The target is the small ribosomal subunit protein bS16 from a Candidatus Acetothermia bacterium: MAAKIRLKKVGRKGQASYRVVVLDGRKPRDAKVVDDLGFYDPKTDPATYEVKNDAALKWLMDGAKATSAVRDILSRAGVMAAWDAAKREQVASKGK

The starting binder is an antibody Fv: VH: EVQLVESGGGLVQPGGSLRLSCAASGFDIDDYDIHWVRQAPGKGLEWVGLIITELGIPIYDPKFQDRATISADNSKNTAYLQMNSLRAEDTAVYYCARYRIFKFDYWGQGTLVTVSS VL: DIQMTQSPSSLSASVGDRVTITCRASRDIRSSANWYQQKPGKAPKVLIYYANNLAEGVPSRFSGSGSGTDYTLTISSLQPEDFATYYCLQTYSTRFTFGQGTKVEIK

Modelled complex:
């Protein structure tokens, strides 16, 4: 029942905007947005985004699962590298 | 196991249309972008476009913008490419591919479309 | 949008040779470059992603380098199974672009 980090379309057709959001993985179909991590615009070239890196990292450390598109965004933002480093540090401190 | 299977190729007349399917198994296409890439006989790879499956948004190379439609049906775990106003230059093997972490990690076997009068 | 100019178009080489293939992007692609191998009648296979990461199962004789606009695929000691066509790909733009390909042939 891990939270899911995914893209979400908001606003009306023709003037839609896209957000990187965290959904409550415990709810079926109509999952509730529990956090909003920033914006994403796939229509620009290159795509543009602004993500709350520390919040995204915290959700990943708490077991949230990201879609492939979100993982690409977070990798470009440096969040996935920070997550890997945090996991390695966590394992090293437990192993002493 | 992850698999992509294209279908719907064949012989079509100039001015006609095609609708190709990319059936996915071993993963949920709602979690991955699906891309279409084609290759004319003896030629290089040409990117056609993608579907951002979780948003339902297609992105196209400008060359195809006005006559291609890329879509997905998540209930069938299948992506689609439709092209209209076909020309001889559209003769190619059409591949679908899954995009994951900066790379195309799985490709289908391709389906041949021949545009000939 | 972003053009990928691949060089050379073809080359002939012997087993054991060091082979270098280059791609130049028309603008900075922030290391978002892939390299693909394709043999006749087969789908392409990824070798290198994000400029210099070796894909799973790819032999260590393959390597990638570069940044900005200039990217290189190197095969340190060419093997018989490496005679194929190679493509670079940029993934920085929302619209991906392949290079035109480099055919590597036996001398």
């Amino acid at each position: 029942m891990a939270a899911k980090i995914r893209l979400k379309k908001v606003g009306r057709k023709g003037q839609a905007s896209y957000r990187v959001v965290v959904l409550d993985g415990r709810k079926p179909r109509d999952a509730k947005v529990v956090d909003d991590l920033g914006f994403y615009d796939p229509k620009t070239d290159p795509a543009t985004y602004e993500v709350k890196n520390d919040a995204a990292l915290k959700w990943l450390m708490d077991g949230a699962k990201a879609t492939s598109a979100v993982r690409d965004i977070l990798s470009r933002a440096g969040v996935m590298a920070a997550w890997d480093a945090a996991k390695r540090e966590q394992v090293a401190s437990k192993g002493k | 196991e992850v698999q992509l299977v294209e279908s719907g190729g064949g012989l079509v007349q100039p001015g006609g249309s095609l609708r190709l399917s990319c059936a996915a198994s071993g993963f949920d296409i709602d979690d991955y972008d699906i891309h279409w890439v084609r290759q004319a006989p003896g030629k290089g790879l040409e990117w056609v476009g993608l579907i951002i499956t979780e948003l339902g948004i297609p992105i196209y190379d400008p060359k195809f913008q006005d006559r291609a439609t890329i879509s997905a049906d998540n209930s069938k775990n299948t992506a689609y490419l439709q092209m209209n106003s076909l020309r001889a230059e559209d003769t190619a093997v059409y591949y679908c591919a899954r995009y994951r972490i900066f790379k195309f990690d799985y490709w289908g076997q391709g389906t041949l479309v021949t545009v000939s009068s | 949008d972003i053009q990928m100019t691949q060089s050379p178009s073809s080359l002939s080489a012997s087993v054991g040779d060091r082979v270098t293939i280059t791609c130049r992007a028309s603008r900075d692609i922030r290391s978002s470059a892939n390299w693909y191998q394709q043999k006749p009648g087969k789908a392409p296979k990824v070798l290198i992603y994000y400029a210099n990461n070796l894909a799973e199962g790819v032999p260590s004789r393959f390597s990638g380098s570069g940044s900005g606009t200039d990217y290189t695929l190197t095969i340190s000691s060419l093997q018989p199974e490496d005679f194929a066509t190679y493509y670079c790909l940029q993934t920085y733009s929302t619209r991906f672009t392949f290079g035109q390909g480099t055919k590597v042939e036996i001398k």

The site spans strands bearing Lys4, Arg6 to Lys9 and Tyr18, a loop from Pro42 to Ala47, and Thr67 with the helical stretch from Ser68 to Arg76. Binder residues carry the prefix H: or L: for the heavy or light chain, numbered sequentially along each, and unprefixed residues are the target's. All structures and all changes in binding are computed predictions, unconfirmed by experiment. Each round is compared with the reference, the best design up to that point.

Round 1 puts isoleucine in place of H:Leu55 in CDR-H2, and the variant scores far below the reference. The leucine rests against Leu7, Lys8 and Tyr18. Isoleucine branches closer to the backbone and may fit differently, but the variant has no reliable pose to show what changes.

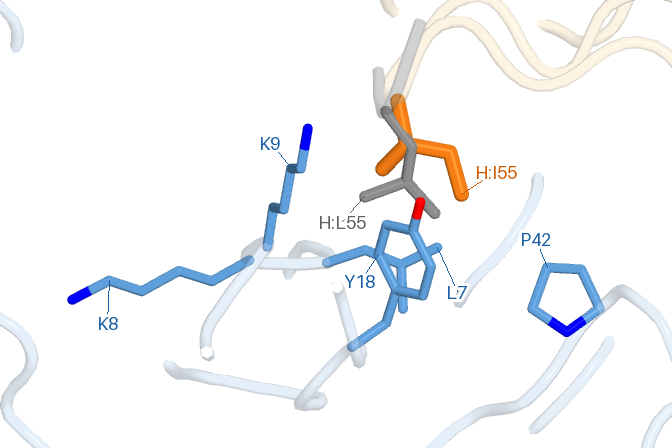
Isoleucine in place of H:Leu55 near Leu7, Lys8 and Tyr18, with the old side chain gray, the new one orange and target residues blue. In every panel, a dashed line is a polar contact in that particular model; the text follows the consensus of the predictions, so the two can differ.

Round 2 tries valine in place of H:Ile29 in CDR-H1, and predicted affinity is about the same. Neither residue makes steady contact with the target, so the missing methyl group probably matters little.

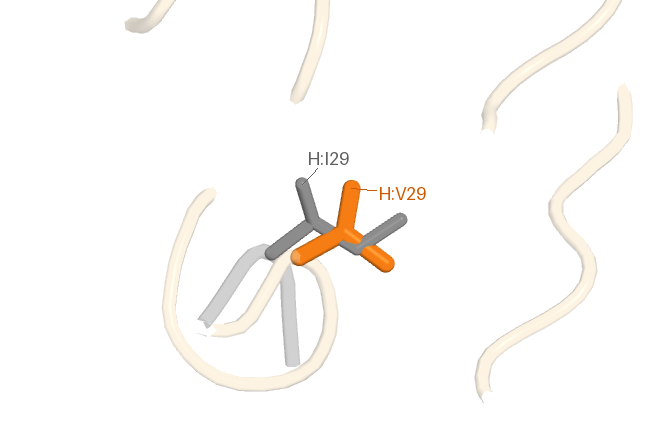
Valine in place of H:Ile29, with no target residue close enough to draw.

With serine in place of H:Glu54 in CDR-H2, round 3 gives a large predicted loss. The glutamate hydrogen-bonds through its backbone to Arg6, bonds to Thr67 and the backbone of Leu7, and lies against both of those residues. The variant cannot be placed with confidence, but serine is probably too short to maintain this network.

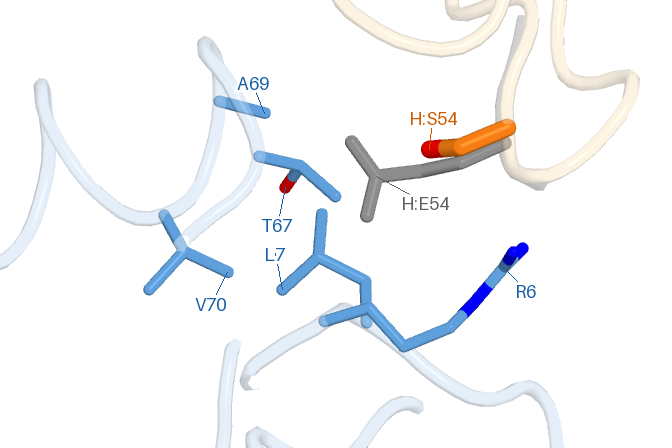
Serine in place of H:Glu54, laid onto the earlier pose near Arg6, Leu7 and Thr67.

Round 4 introduces alanine in place of H:Asp30 in CDR-H1 and ranks far worse. The aspartate forms a salt bridge with Arg6, which a methyl group cannot do. No dependable pose emerges, so the lost charge pair is an inferred cause.

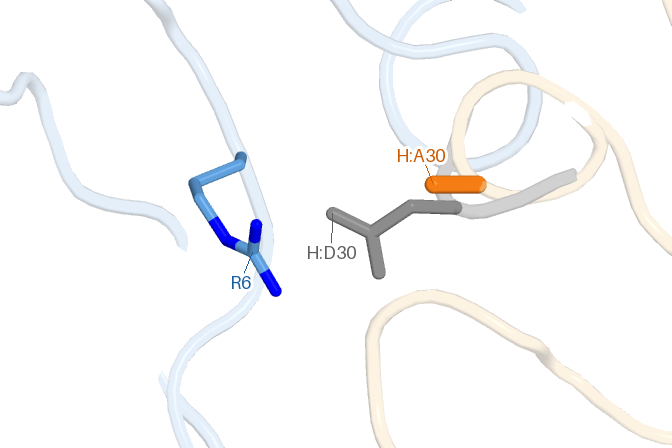
Alanine in place of H:Asp30, laid onto the earlier pose beside Arg6.

Round 5 combines lysine in place of H:Glu54 with leucine in place of H:Phe102 in CDR-H3. Predicted affinity is much lower, and the pose is uncertain. Lysine brings positive charge near Arg6, while leucine removes a ring that lay against Asp72, Ser75 and Arg76. Round 3 makes position 54 a suspect, but either substitution could contribute.

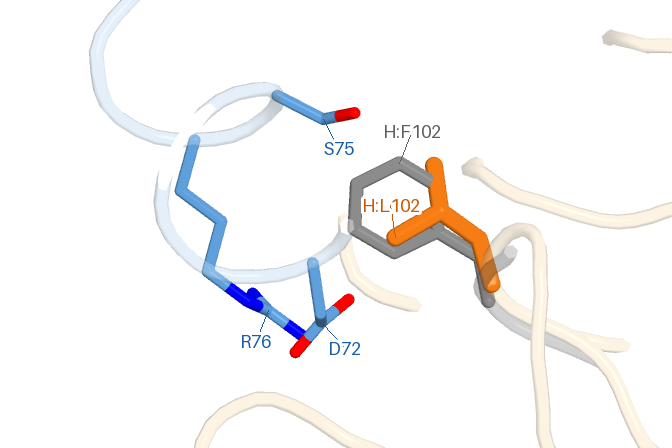
Leucine in place of H:Phe102, laid onto the earlier pose near Asp72, Ser75 and Arg76.

In round 6, arginine in place of H:Tyr32 in CDR-H1 accompanies phenylalanine in place of L:Ser93 in CDR-L3, and the pair scores below the reference. The tyrosine sits against Ser68, and the serine hydrogen-bonds to Asp45. Arginine adds charge near an already basic surface, and phenylalanine has no hydroxyl for Asp45. Their effects cannot be separated, and the variant lacks a trustworthy pose.

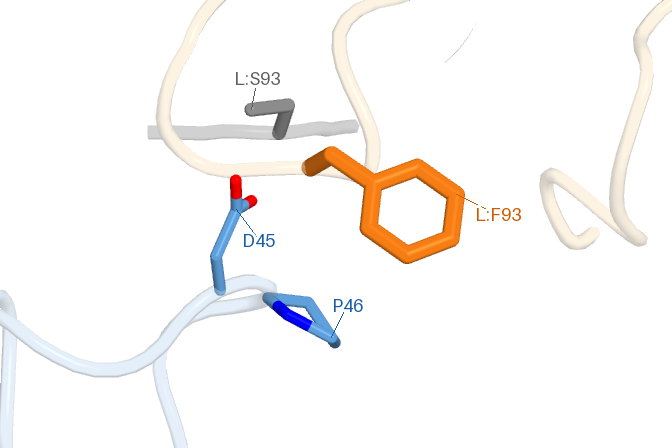
Phenylalanine in place of L:Ser93, near Asp45 and Pro46.

Round 7 puts leucine in place of H:Ile57 in CDR-H2, for a predicted gain. Isoleucine touches Tyr18 and Lys43, and leucine keeps both while also reaching Pro42. Branching farther from the backbone seems to suit this nonpolar patch, even though L:Arg95 loses its salt bridge with Asp45. This design becomes the reference.

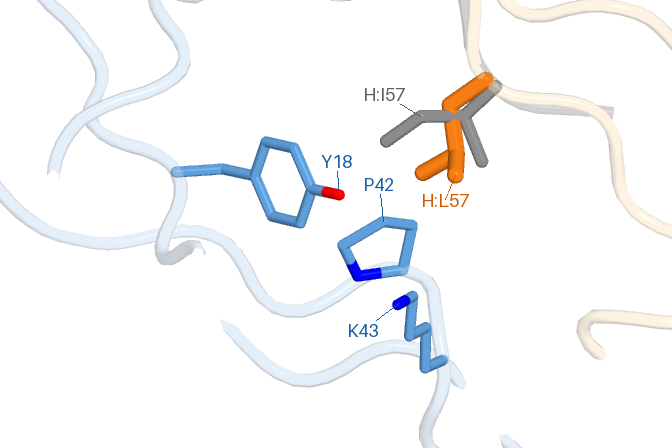
Leucine in place of H:Ile57, near Tyr18, Pro42 and Lys43.

Round 8 tries glutamate in place of H:Arg100 in CDR-H3, which is predicted to stabilize the complex greatly. The arginine only grazes Ser68, and in the starting design it lies close to the like-charged Arg71. Glutamate forms a salt bridge with Arg71 and a hydrogen bond to Ser68, so turning repulsion into attraction is the likely explanation. H:Leu57 slips from Lys43 and H:Phe102 from Asp72, but the substitution is carried forward.

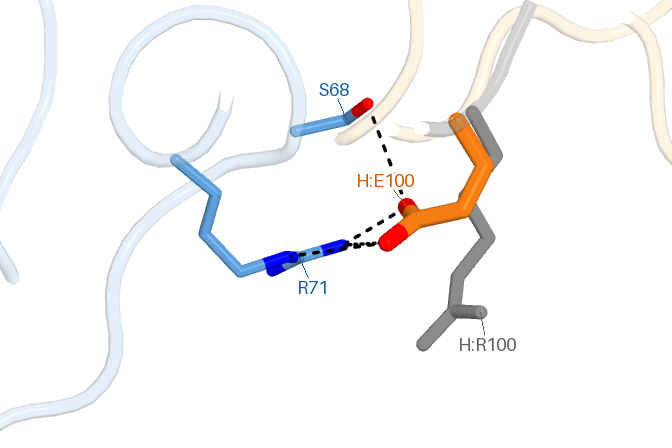
Glutamate in place of H:Arg100, near Ser68 and Arg71.

Round 9 returns to isoleucine in place of H:Leu55, and the variant scores about level with the reference. Leucine now touches Leu7, Lys8, Lys9 and Tyr18, whereas isoleucine keeps only Leu7 and Tyr18. The contacts do not explain the contrast with round 1, though the substitutions adopted since may make the complex more tolerant. Leucine stays.

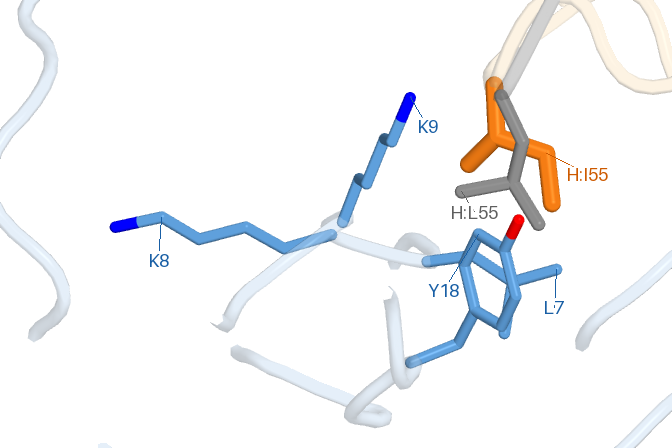
Isoleucine in place of H:Leu55, near Leu7, Lys8, Lys9 and Tyr18.

Valine in place of L:Ser32 in CDR-L1, in round 10, brings no clear predicted change. The serine hydrogen-bonds to Arg76, which valine merely brushes. H:Leu55 also leaves Lys9, but new contacts may compensate: H:Ile59 meets Pro42, the backbone of L:Tyr92 bonds to Arg76, and L:Thr94 bonds to the backbone of Thr44. The reference stands.

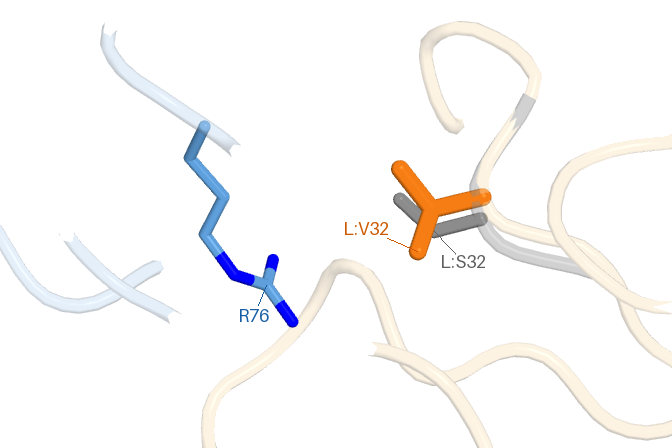
Valine in place of L:Ser32, beside Arg76.

Round 11 uses glutamate in place of H:Asp33 in CDR-H1 and ranks about the same. Both acids make only glancing contact with Ala69, so the longer chain finds no new partner. H:Ile52 loses contact with Pro42, and the aspartate is retained.

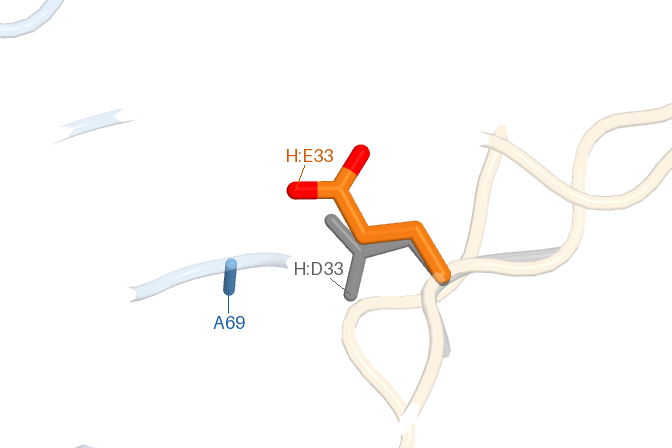
Glutamate in place of H:Asp33, beside Ala69.

Round 12 pairs proline in place of H:Ile101 in CDR-H3 with glutamate in place of L:Tyr92 in CDR-L3, and predicted affinity is higher. Isoleucine rests on Arg71 alone, while proline fits against Ser68, Arg71 and Asp72 and may stiffen the loop. The glutamate trades tyrosine's contact with Pro46 for a salt bridge with Arg76. Elsewhere, H:Ile59 reaches Pro42 and H:Glu100 loses its hydrogen bond to Ser68. Neither substitution can be credited alone, and both enter the reference.

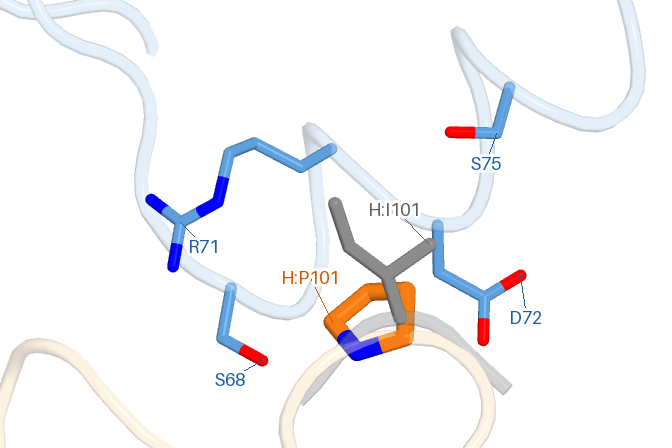
Proline in place of H:Ile101, near Ser68, Arg71 and Asp72.

In round 13, tyrosine in place of H:Phe102 leaves predicted affinity essentially unchanged. Both rings lie against Ser75 and Arg76, and tyrosine adds a hydrogen bond to Ser75. That bond may only repay the cost of taking the hydroxyl out of water. Phenylalanine remains.

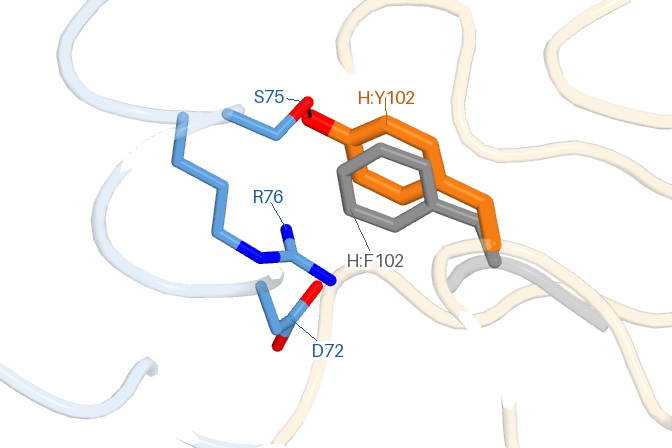
Tyrosine in place of H:Phe102, near Ser75 and Arg76.

Round 14 tests tyrosine in place of H:Leu57, which scores on a par with the reference. Either side chain covers Tyr18, Pro42 and Lys43. L:Thr94 gains a backbone hydrogen bond to Asp45 and contact with Pro46, but H:Ile52 and H:Ile59 both leave Pro42. These shifts may cancel, and leucine is kept.

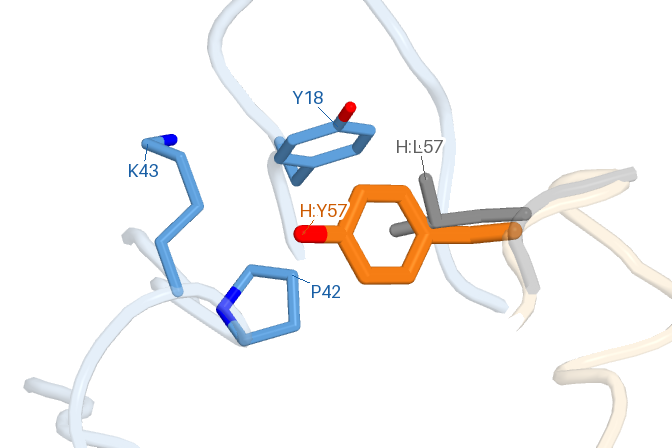
Tyrosine in place of H:Leu57, near Tyr18, Pro42 and Lys43.

With phenylalanine in place of H:Tyr32, round 15 shows neither a predicted gain nor a loss. Both rings sit against Ser68, suggesting that the hydroxyl contributes little here. The reference is unchanged.

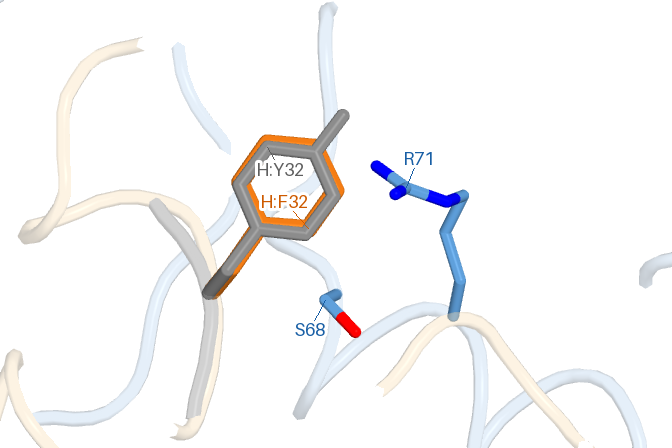
Phenylalanine in place of H:Tyr32, near Ser68 and Arg71.

Round 16 puts phenylalanine in place of H:Tyr99 in CDR-H3, which is predicted to destabilize the complex severely. The backbone hydrogen bond to Ser68 survives, but both the hydrogen bond to Asp72 and the packing against it disappear. Unlike the hydroxyl of H:Tyr32, this one has a charged partner and appears to anchor the loop to the helix. Tyrosine stays.

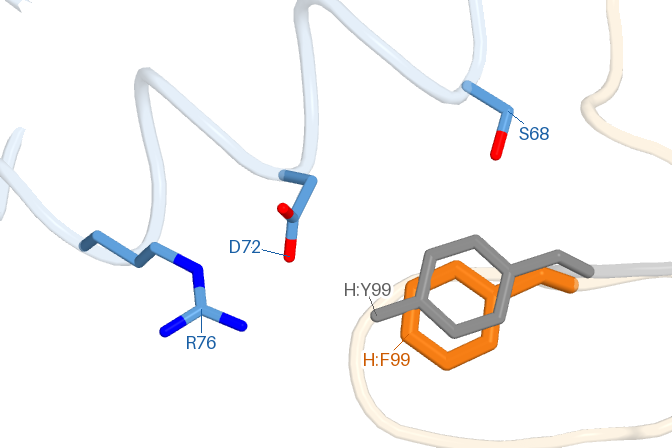
Phenylalanine in place of H:Tyr99, near Ser68, Asp72 and Arg76.

Round 17 tries arginine in place of H:Asp33 and ranks about even with the reference. Where aspartate hardly reaches Ala69, arginine lies against it, forms a salt bridge with Asp72 and makes a backbone hydrogen bond to Ser68. H:Glu54 also settles against Arg6, while L:Thr94 leaves Ala47. The richer contacts do not account for the flat result, and the substitution is not adopted.

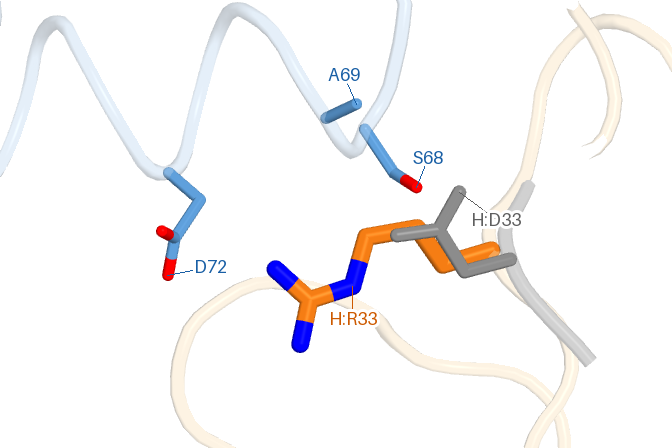
Arginine in place of H:Asp33, near Ser68, Ala69 and Asp72.

Round 18 combines glycine in place of H:Asp31 in CDR-H1 with leucine in place of H:Phe102, and the predicted loss is large. Glycine keeps the backbone-to-backbone hydrogen bond with Ser68 but gives up the salt bridge with Lys4. Leucine still touches Ser75 and Arg76. H:Asp30 also loses Arg6, and H:Leu55 leaves Lys8 and Lys9, although H:Tyr99 and L:Thr91 gain hydrogen bonds to Arg76. A loosened hold on the strands is a plausible cause, but this leucine is never tested alone and may share the blame.

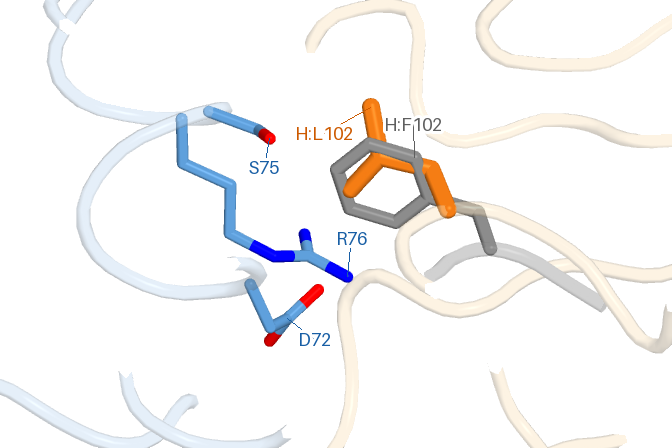
Leucine in place of H:Phe102, near Asp72, Ser75 and Arg76.

The best design overall is the one from round 12, carrying H:Leu57, H:Glu100, H:Pro101 and L:Glu92. It ranks far better than the start, and its interface is predicted with confidence: VH: EVQLVESGGGLVQPGGSLRLSCAASGFDIDDYDIHWVRQAPGKGLEWVGLIITELGLPIYDPKFQDRATISADNSKNTAYLQMNSLRAEDTAVYYCARYEPFKFDYWGQGTLVTVSS VL: DIQMTQSPSSLSASVGDRVTITCRASRDIRSSANWYQQKPGKAPKVLIYYANNLAEGVPSRFSGSGSGTDYTLTISSLQPEDFATYYCLQTESTRFTFGQGTKVEIK

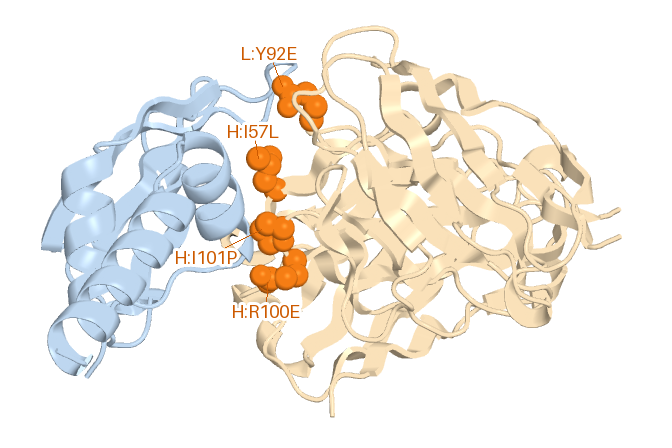
The final complex, with the target pale blue, the binder pale orange and side chains that differ from the start as orange spheres.

Against this target, the predictions favor acids facing the basic residues. H:Asp30 pairs with Arg6 and H:Glu100 with Arg71, each supported by a single substitution. H:Asp31 at Lys4 and L:Glu92 at Arg76 fit the pattern, though they are tested only in combination. Hydrogen bonds from H:Glu54 to Leu7 and Thr67, and from H:Tyr99 to Asp72, appear central. In the final model, Asp45 is met by L:Ser93 and L:Arg27.

Around these polar anchors, the predictions favor close packing: leucine at H:55 on the strands, leucine or tyrosine at H:57 over Tyr18 and Pro42, and proline at H:101 against the helix, supported jointly with L:Glu92. Phenylalanine and tyrosine serve about equally at H:32 and H:102, while H:29, H:33 and L:32 tolerate the replacements tried.

The predictions argue against positive charge beside Arg71, a short side chain at H:54, removing the CDR-H1 acids that meet Lys4 and Arg6, and dropping the hydroxyl of H:Tyr99. Isoleucine at H:55 and leucine at H:102 warrant caution, and an extra contact in a model does not by itself raise predicted affinity.